# Reading a nanobody interface on a bacterial HMA domain

A lone tryptophan, with its broad aromatic ring and hydrogen-bonding NH, sits near the C-terminus of our target, a bacterial HMA domain-containing protein. The binder is a nanobody with three variable loops, CDR1 to CDR3. All structures here are computed models, and all binding outcomes are predictions drawn from them, not measurements.

Target sequence: MTKYTLVVDGMMCGMCESHVNDAVRKAFPVKKVTSSHSRKQTVVVAEEPIDEARLRQVIDATGYTVQSVSCEPYEKKGLFSWGK

Starting nanobody: QVQLVETGGGLVQAGGSLRLSCVASGGTDGIDAMGWFRQAPGKERDFVAGIDVILEDPYYQDSVKGRFTISRDNAKNTVYLQMNSLKPEDTAVYYCKALVQISPRRPEYEDVWGRGTLVTVSS

In silico complex, binder last:
């Protein structure tokens, strides 16, 4: 799985968060998407890699601005094995 | 910096129950996972249970499966460990751990630990 972390500017409330999440779900086969207006962050987890440029375009089209995108492999066991 | 505070430890008889709480504060936005570890006297700190904050999937050490339940508050700042059917071998200092993404721009992580709460299970 791949985790995408996006810095998203312009979300002001929970409804803004839902608009971003819905746009991502409509455009991509994601396993999970969550957004936080207080963190200016959207997190997307997908089984298969997503085109970052298209992901940015989809979110920008909602009226909010993607300031950065990063990605990493997402492994559940690694989260609890970190530091061993 | 993220800070973790555990509560709920104490003395309980075998077969009893305790509920541990871990409250996170100070920049909690970057927390990717939270969980519980324990350290019995003379032993290394061992994993007990954890929860993936993003996928909301719980994980358990085999020895506590079916007896312990990890859960998270909807506010996403508190993680609980419900410990049922407690045994003397569950006696330990229980530590909360958080895996924190340091920057929203890069996949860099830090381990944050609480101070621990003592659980003593008497026979």
């Amino acid at each position: 799985m791949t985790k995408y972390t996006l810095v998203v500017d312009g979300m002001m409330c929970g409804m803004c968060e839902s608009h971003v999440n819905d746009a991502v779900r409509k455009a991509f086969p994601v396993k999970k998407v969550t957004s936080s207006h207080s963190r200016k962050q959207t997190v997307v987890v997908a089984e298969e890699p997503i085109d970052e440029a298209r992901l940015r375009q989809v979110i920008d089209a909602t009226g909010y601005t993607v300031q950065s995108v990063s990605c990493e492999p997402y492994e559940k066991k690694g989260l609890f094995s970190w530091g061993k | 910096q993220v800070q973790l505070v555990e509560t709920g430890g104490g003395l309980v008889q075998a077969g009893g129950s305790l509920r541990l709480s871990c409250v996170a504060s100070g920049g909690t936005d970057g927390i990717d996972a939270m969980g519980w570890f324990r350290q019995a006297p003379g032993k290394e700190r061992d994993f007990v249970a954890g929860i993936d904050v993003i996928l909301e999937d719980p994980y358990y050490q085999d020895s506590v499966k079916g007896r312990f339940t990890i859960s998270r508050d909807n506010a996403k700042n508190t993680v609980y460990l419900q410990m049922n059917s407690l045994k003397p071998e569950d006696t330990a200092v229980y530590y909360c751990k958080a895996l924190v993404q340091i920057s929203p721009r890069r996949p860099e992580y830090e381990d944050v630990w609480g101070r621990g709460t003592l659980v003593t299970v008497s026979s």

Numbering runs sequentially along each chain, not by an antibody scheme, and residues are the binder's unless marked as the target's. Each variant is built on and compared with the reference, the best design so far. The first reference is the starting nanobody, which has no reliable modeled pose.

## Variant 1

With leucine in place of Ile54 (CDR2), asparagine in place of Leu99 and leucine in place of Pro104 (both CDR3), predicted binding is about unchanged. Leu54 rests against target Lys3 and Tyr74, and Leu104 against target Arg39, while Asn99 finds no lasting partner. These contacts bring no clear advantage, so the reference stays.

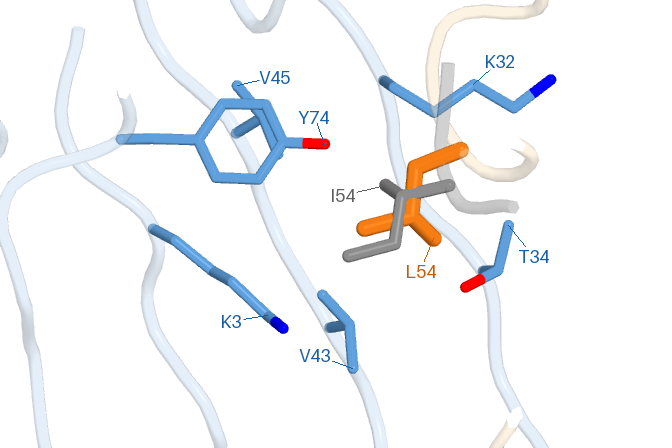
Leucine in place of Ile54 near target Lys3 and Tyr74, with the old side chain gray, the new one orange and target residues blue. Only one of the repeated predictions is pictured each time, with dashes for its possible hydrogen bonds; the description keeps to bonds found in a majority of the models.

## Variant 2

Arginine in place of Gly35 (CDR1), with phenylalanine in place of Pro104, tyrosine in place of Arg106 and threonine in place of Tyr109 (CDR3), renders the binder less potent in prediction. Neither design settles convincingly on the target, so contacts cannot explain the decline.

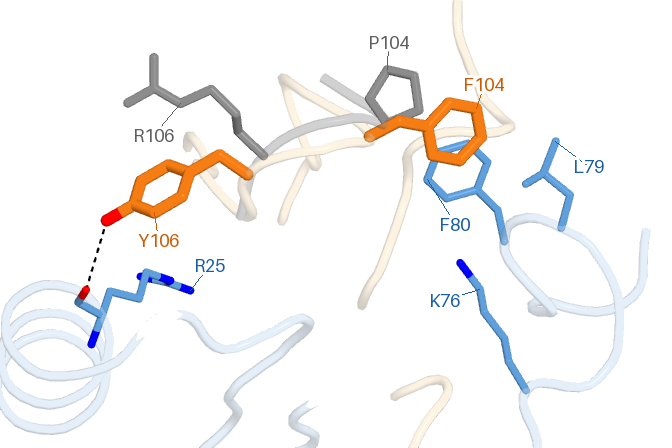
Phenylalanine in place of Pro104 and tyrosine in place of Arg106, with target Arg25, Lys76, Leu79 and Phe80, the old binder overlaid on the new pose.

## Variant 3

Arginine in place of Ala33 (CDR1), with tryptophan in place of Asp57 and threonine in place of Pro58 (CDR2), is predicted to be highly beneficial. A defined pose appears. Arg33 hydrogen-bonds to the backbone of target Gly78 and lies against target Leu79 and Trp82. Trp57 spreads over target Met1, Tyr74, Glu75 and Lys76, and the Thr58 backbone bonds to that lysine.

Arginine's long stem and polar tip plausibly suit this greasy helical stretch with accessible backbone, while tryptophan supplies broad coverage. All three replacements share the credit and enter the new reference.

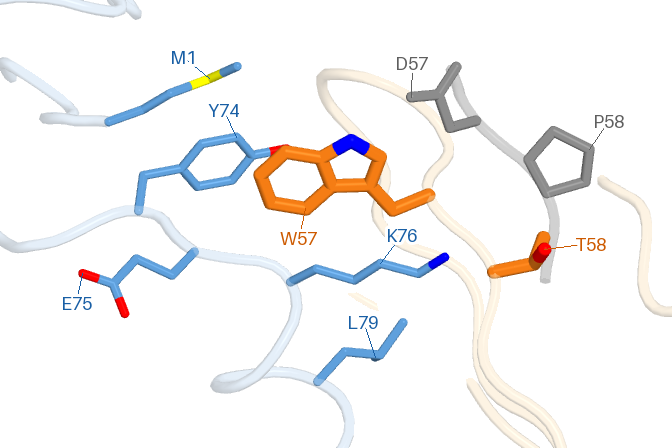
Tryptophan in place of Asp57 and threonine in place of Pro58, with target Met1, Tyr74, Glu75, Lys76 and Leu79.

## Variant 4

With aspartate in place of Trp57, and arginine in place of both Leu99 and Glu108 (CDR3), the binder is expected to bind less avidly. Asp57 loses the tryptophan's contacts, and Arg108, like the glutamate, has no steady partner. Arg99 still touches target Trp82 but brings positive charge near target Lys3. Lost packing and repulsion may both contribute.

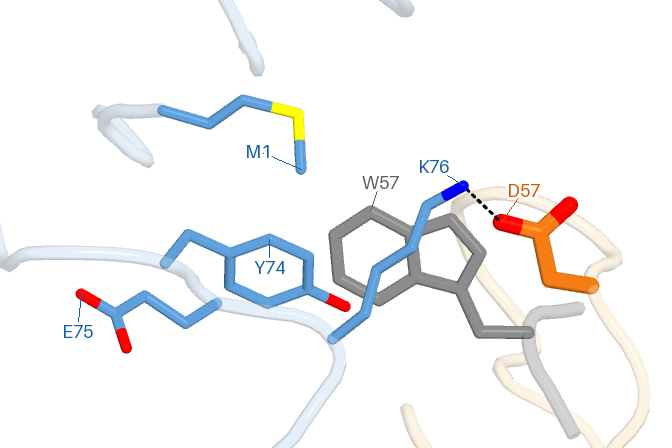
Aspartate in place of Trp57, with target Met1, Tyr74, Glu75 and Lys76.

## Variant 5

The variant with glutamate in place of Asp32, aspartate in place of Gly35 (both CDR1) and valine in place of Ile51 (CDR2) is predicted to bind far less tightly. In the reference, Asp32 forms a salt bridge with target Lys3, while Gly35 and Ile51 graze target Trp82 and Leu79, respectively. No dependable pose survives. A new charge beside the tryptophan could be costly, but the cause is not isolated.

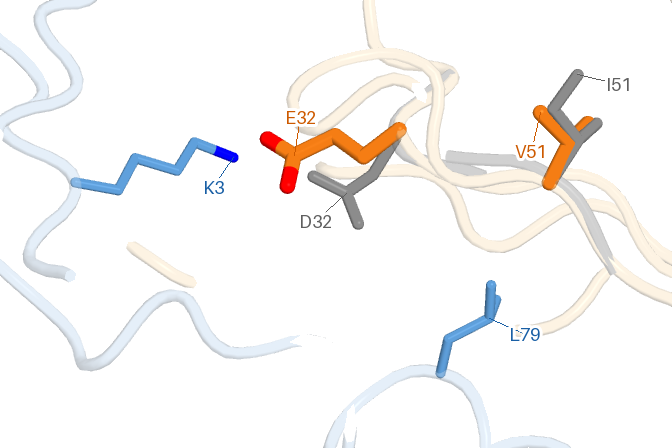
Glutamate in place of Asp32 and valine in place of Ile51, overlaid on the reference pose with target Lys3 and Leu79.

## Variant 6

Tyrosine in place of Asp29 (CDR1), phenylalanine in place of both Trp57 and Tyr59, and methionine in place of Leu99 give a predicted regression. Position 29 trades packing on target Arg39 for a backbone bond to target Gln41, while positions 59 and 99 keep their partners. Phe57 reaches only target Lys76 and Leu79, suggesting that the smaller ring covers this surface less well.

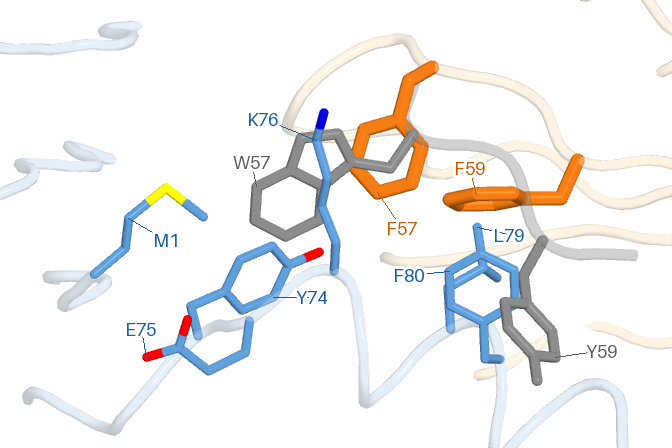
Phenylalanine in place of Trp57 and Tyr59, with target Tyr74, Lys76, Leu79 and Phe80.

## Variant 7

Isoleucine in place of Arg33, phenylalanine in place of Leu55 (CDR2), aspartate in place of Trp57 and asparagine in place of Asp111 (CDR3) lower predicted potency. The pose shifts. Position 55 leaves target Met1 and Tyr74 for the sheet around target Val43 and Val45, and Asp57 pairs with target Lys32. Hydrogen bonds from position 33 to target Gly78 and from position 111 to target Trp82 disappear, and the new contacts apparently do not compensate.

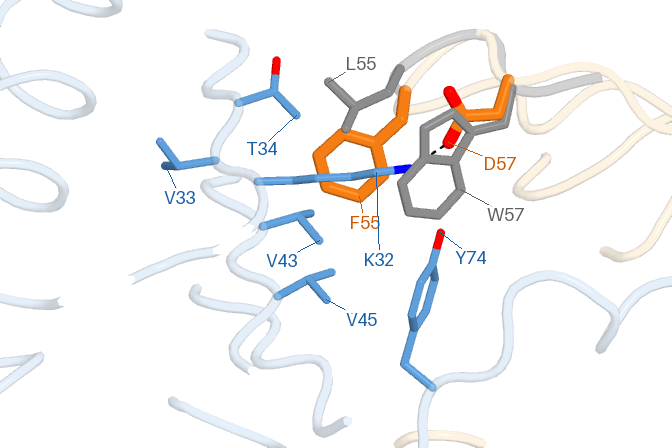
Phenylalanine in place of Leu55 and aspartate in place of Trp57, with target Lys32, Val43, Val45 and Tyr74, the old binder overlaid on the new pose.

## Variant 8

Histidine in place of Asp52, leucine in place of Ile54, tryptophan in place of Leu55 and isoleucine in place of Leu99 are predicted to be highly detrimental. In the reference, the first three all contact target Tyr74, with Asp52 hydrogen-bonding to it, and Leu99 meets target Trp82. The variant has no credible pose, perhaps because larger rings crowd the fit around the tyrosine.

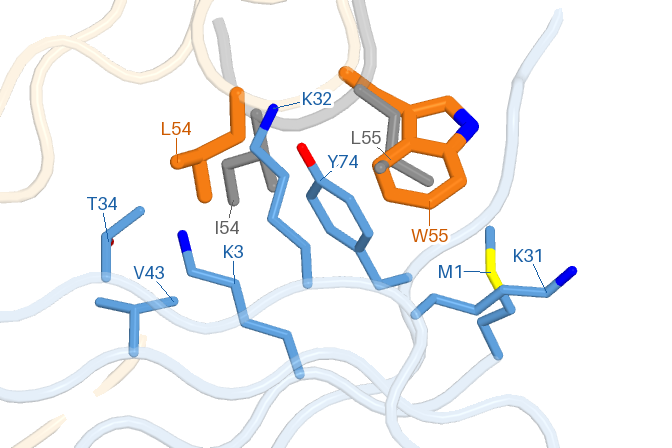
Leucine in place of Ile54 and tryptophan in place of Leu55, with target Met1, Lys3, Lys32 and Tyr74.

## Variant 9

With glutamine in place of Gly30 (CDR1) and alanine in place of Arg105 (CDR3), the binder is expected to bind more avidly. Gln30 packs against target Arg39, which glycine only brushed. Position 105 exchanges packing on target Val7 for a backbone bond to target Ser70, and Asp29 gains a bond to target Ser36. A neutral side chain beside the arginine and less bulk against the sheet may both help. Both replacements join the reference.

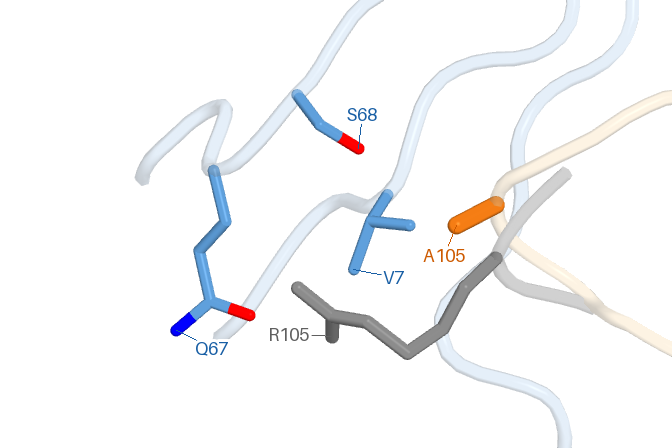
Alanine in place of Arg105, with target Val7, Gln67 and Ser68.

## Variant 10

The variant with isoleucine in place of Arg33, phenylalanine in place of Leu55 and aspartate in place of Trp57 is predicted to bind far less tightly. Phe55 and Asp57 again move toward target Lys32. Ile33 touches only target Trp82, and Asp29 loses its bonds to target Ser36 and Ser38. Asp111 is retained this time, so these three replacements suffice for a predicted loss.

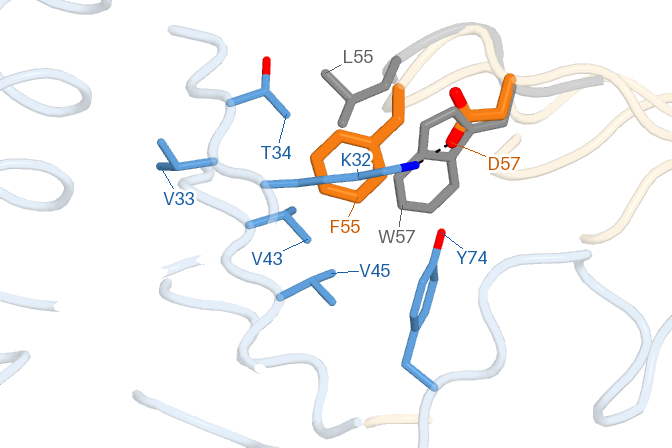
Phenylalanine in place of Leu55 and aspartate in place of Trp57, with target Lys32, Thr34, Val43 and Tyr74, the old binder overlaid on the new pose.

## Variant 11

Leucine in place of Arg33 and arginine in place of Ile54 produce a large predicted regression. Leu33 preserves packing on target Leu79 and Trp82, but its side chain cannot hydrogen-bond to target Gly78. Arg54 abandons the isoleucine's contacts with target Lys3, Lys32, Val45 and Tyr74. It bonds to target Gln41 but approaches target Arg39, where repulsion is likely.

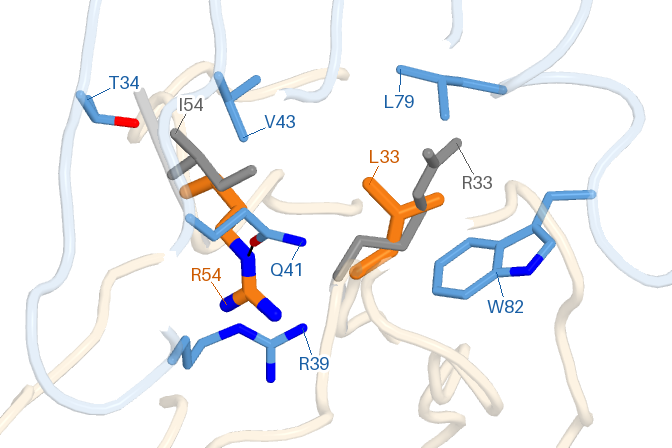
Arginine in place of Ile54 and leucine in place of Arg33, with target Arg39, Gln41, Leu79 and Trp82, the old binder overlaid on the new pose.

## Variant 12

Arginine in place of Gln30, threonine in place of Asp52, and, in CDR3, histidine in place of Ala98 and lysine in place of Gln101 render the binder far less potent in prediction. Arg30 scarcely reaches target Arg39, Thr52 loses the bond to target Tyr74, and His98 has no stable contact. Lys101 gives up bonds to target Arg39 and Gln41 for a salt bridge with target Glu72, but sits near target Lys3, whose charge may offset that attraction.

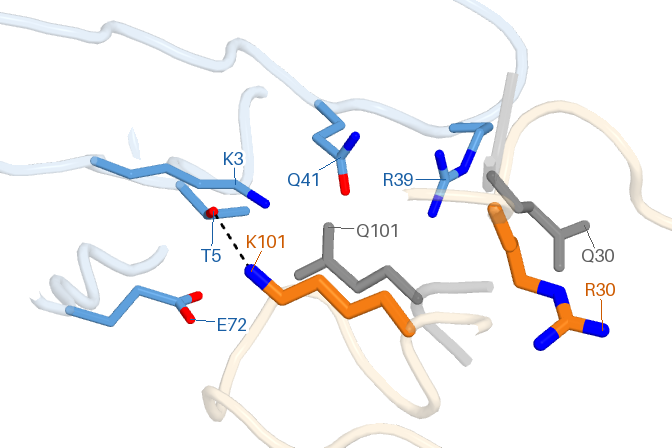
Lysine in place of Gln101 and arginine in place of Gln30, with target Lys3, Arg39, Gln41 and Glu72.

## Variant 13

Glutamate in place of Asp32, with isoleucine in place of Gly50, leucine in place of Val53 and leucine in place of Tyr59 (CDR2), is predicted to be beneficial. Glu32 keeps the salt bridge to target Lys3 and adds packing on target Tyr74. Ile50 meets target Leu79 and Trp82, where glycine offered almost nothing. Leu59 still covers target Leu79 and Phe80, and position 53 remains without a steady partner.

Lys97 also gains a bond to the backbone of target Trp82. Fuller packing may explain the gain, and all four replacements enter the reference.

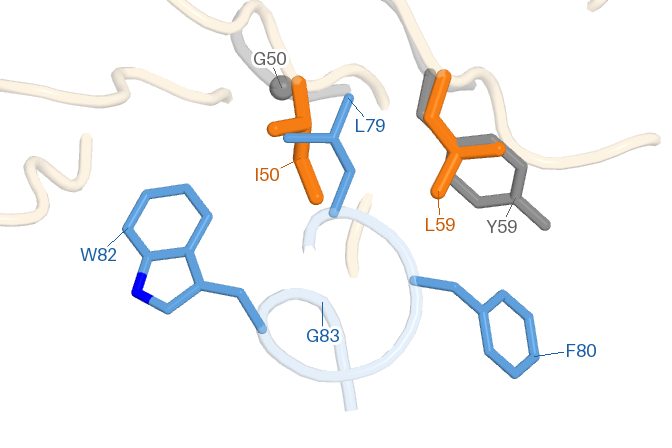
Leucine in place of Tyr59 and isoleucine in place of Gly50, with target Leu79, Phe80, Trp82 and Gly83.

## Variant 14

With glycine in place of Asp52, valine in place of Thr58, histidine in place of Ser103 (CDR3) and asparagine in place of Asp111, the binder is expected to bind far less avidly. The model finds no trustworthy pose. Thr58 and Ser103 made only glancing contacts, so suspicion falls on the aspartates, which bonded to target Tyr74 and Trp82.

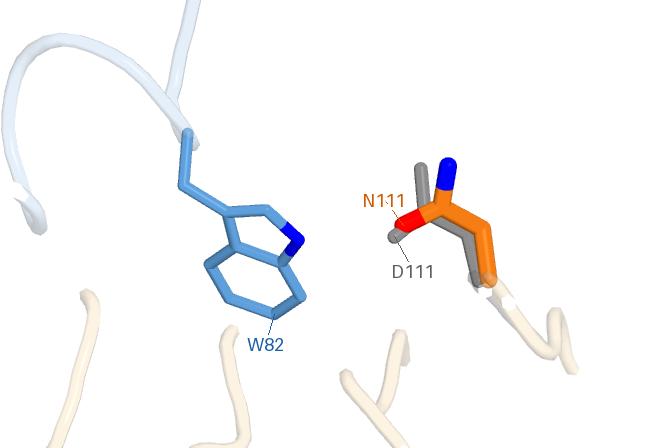
Asparagine in place of Asp111, overlaid on the reference pose with target Trp82.

## Variant 15

The variant with valine in place of Ile54 and proline in place of Leu99 is predicted to bind far less tightly. Val54 trades target Lys3 for target Val45. Pro99 still touches target Trp82, but bonds from Gln101 to target Gln41 and from Asp111 to target Trp82 vanish. Proline's constrained backbone may distort CDR3, though valine could also contribute.

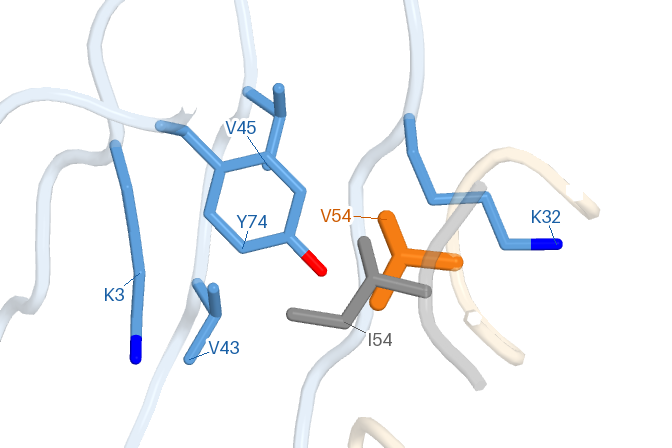
Valine in place of Ile54, with target Lys3, Lys32, Val45 and Tyr74.

## Variant 16

Methionine in place of Glu32, tyrosine in place of Ile50, glutamine in place of Trp57 and alanine in place of Leu59 give a large predicted regression. Uncharged Met32 loses the salt bridge to target Lys3. Tyr50 retains only target Trp82, Gln57 only target Lys76, and Ala59 no steady partner. Charge pairing and hydrophobic coverage decline together, probably compounding the loss.

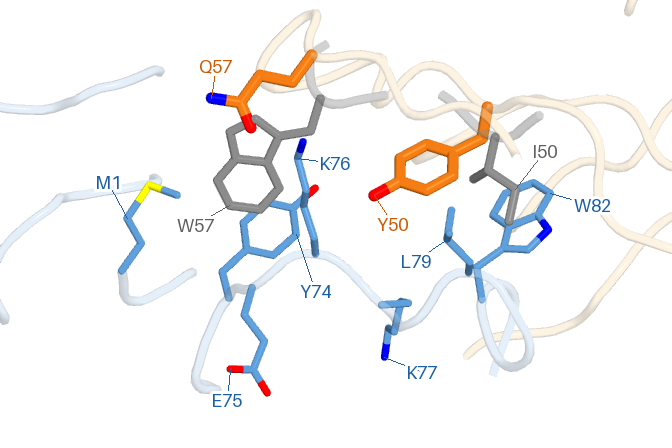
Glutamine in place of Trp57 and tyrosine in place of Ile50, with target Tyr74, Lys76, Leu79 and Trp82.

## Variant 17

Aspartate in place of Glu32 and tryptophan in place of Leu59 leave predicted potency about the same. Asp32 drops the packing on target Tyr74 but keeps the salt bridge to target Lys3, and Trp59 covers target Leu79 and Phe80 as leucine did. Chemical character seems to matter more than exact size here. The reference stays.

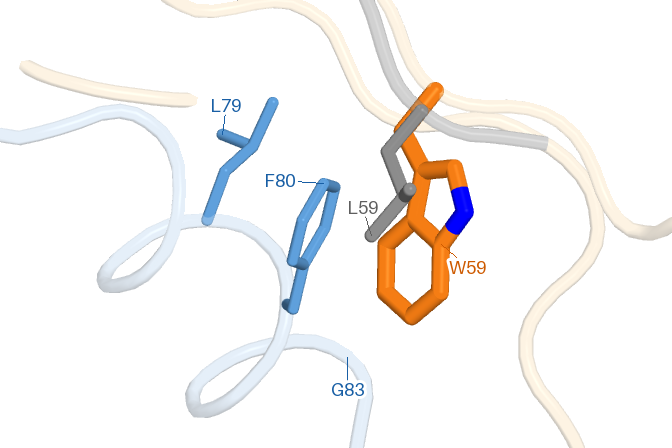
Tryptophan in place of Leu59, with target Leu79, Phe80 and Gly83.

## Variant 18

Glycine in place of Ile50, glycine in place of Arg106 and arginine in place of Glu108 are predicted to be roughly neutral. Position 106 still skims target Ser70, and position 108 remains unengaged. Gly50 gives up packing on target Leu79 and Trp82 without an evident overall cost, which cautions against crediting Ile50 alone for variant 13. The reference is kept.

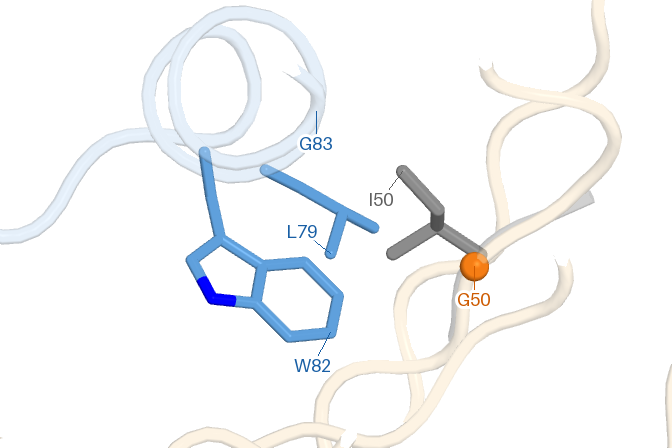
Glycine in place of Ile50, with target Leu79, Trp82 and Gly83.

## Variant 19

With valine in place of Leu55 and tryptophan in place of Gln101, the binder is expected to bind far less avidly. Val55 keeps target Met1 but exchanges target Tyr74 for target Lys31. Trp101 rests on target Val43 and loses the bonds to target Arg39 and Gln41, while Pro104 loses its backbone bond to target Gln41. Bulk seems a poor substitute for this polar network.

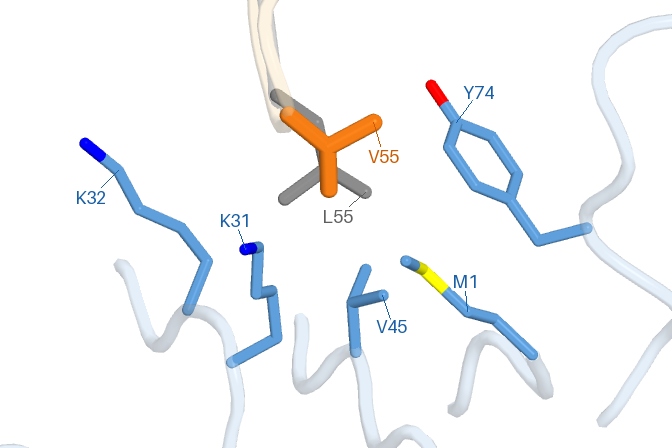
Valine in place of Leu55, with target Met1, Lys31 and Tyr74.

## What this target wants from a binder

The best design is variant 13, which also carries the replacements from variants 3 and 9. It is predicted to bind far better than the start, with moderate confidence in its modeled interface.

Final nanobody: QVQLVETGGGLVQAGGSLRLSCVASGGTDQIERMGWFRQAPGKERDFVAIIDLILEWTLYQDSVKGRFTISRDNAKNTVYLQMNSLKPEDTAVYYCKALVQISPARPEYEDVWGRGTLVTVSS

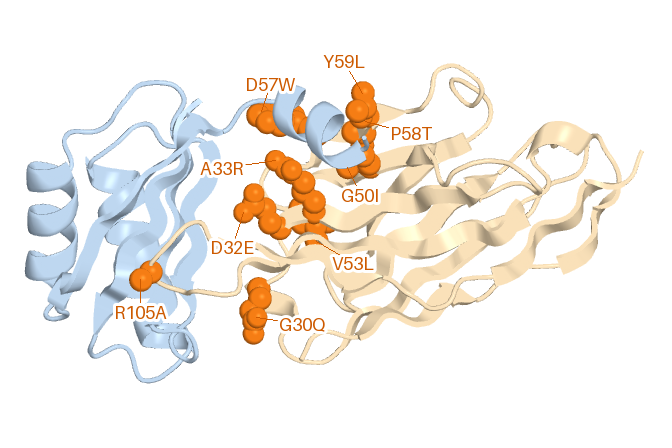
The whole final complex, with the target pale blue, the binder pale orange and side chains that differ from the start as orange spheres.

Because replacements always come in groups, each positional preference is an inference. Along the target's C-terminal stretch, the predictions favor hydrophobic coverage secured by hydrogen bonds. Arg33 bonds to the backbone of target Gly78, a broad tryptophan at 57 spans target Tyr74 to Leu79, and a sizeable hydrophobic residue at 59 covers target Leu79 and Phe80. Lys97, Leu99 and Asp111 surround target Trp82, while framework Phe37 and Phe47 meet target Gly83.

On the neighboring sheet and loop, the predictions favor Asp52, Ile54 and Leu55 around target Tyr74, and either acidic residue at 32 opposite target Lys3. Asp29 and neutral glutamines at 30 and 101 suit the polar region from target Ser36 to Gln41. Positions 50, 106 and 108 appear more forgiving.

The predictions disfavor added positive charge near target Lys3 or Arg39, smaller residues at 57, large rings at 55 or 101, proline at 99, and purely hydrophobic residues at 33.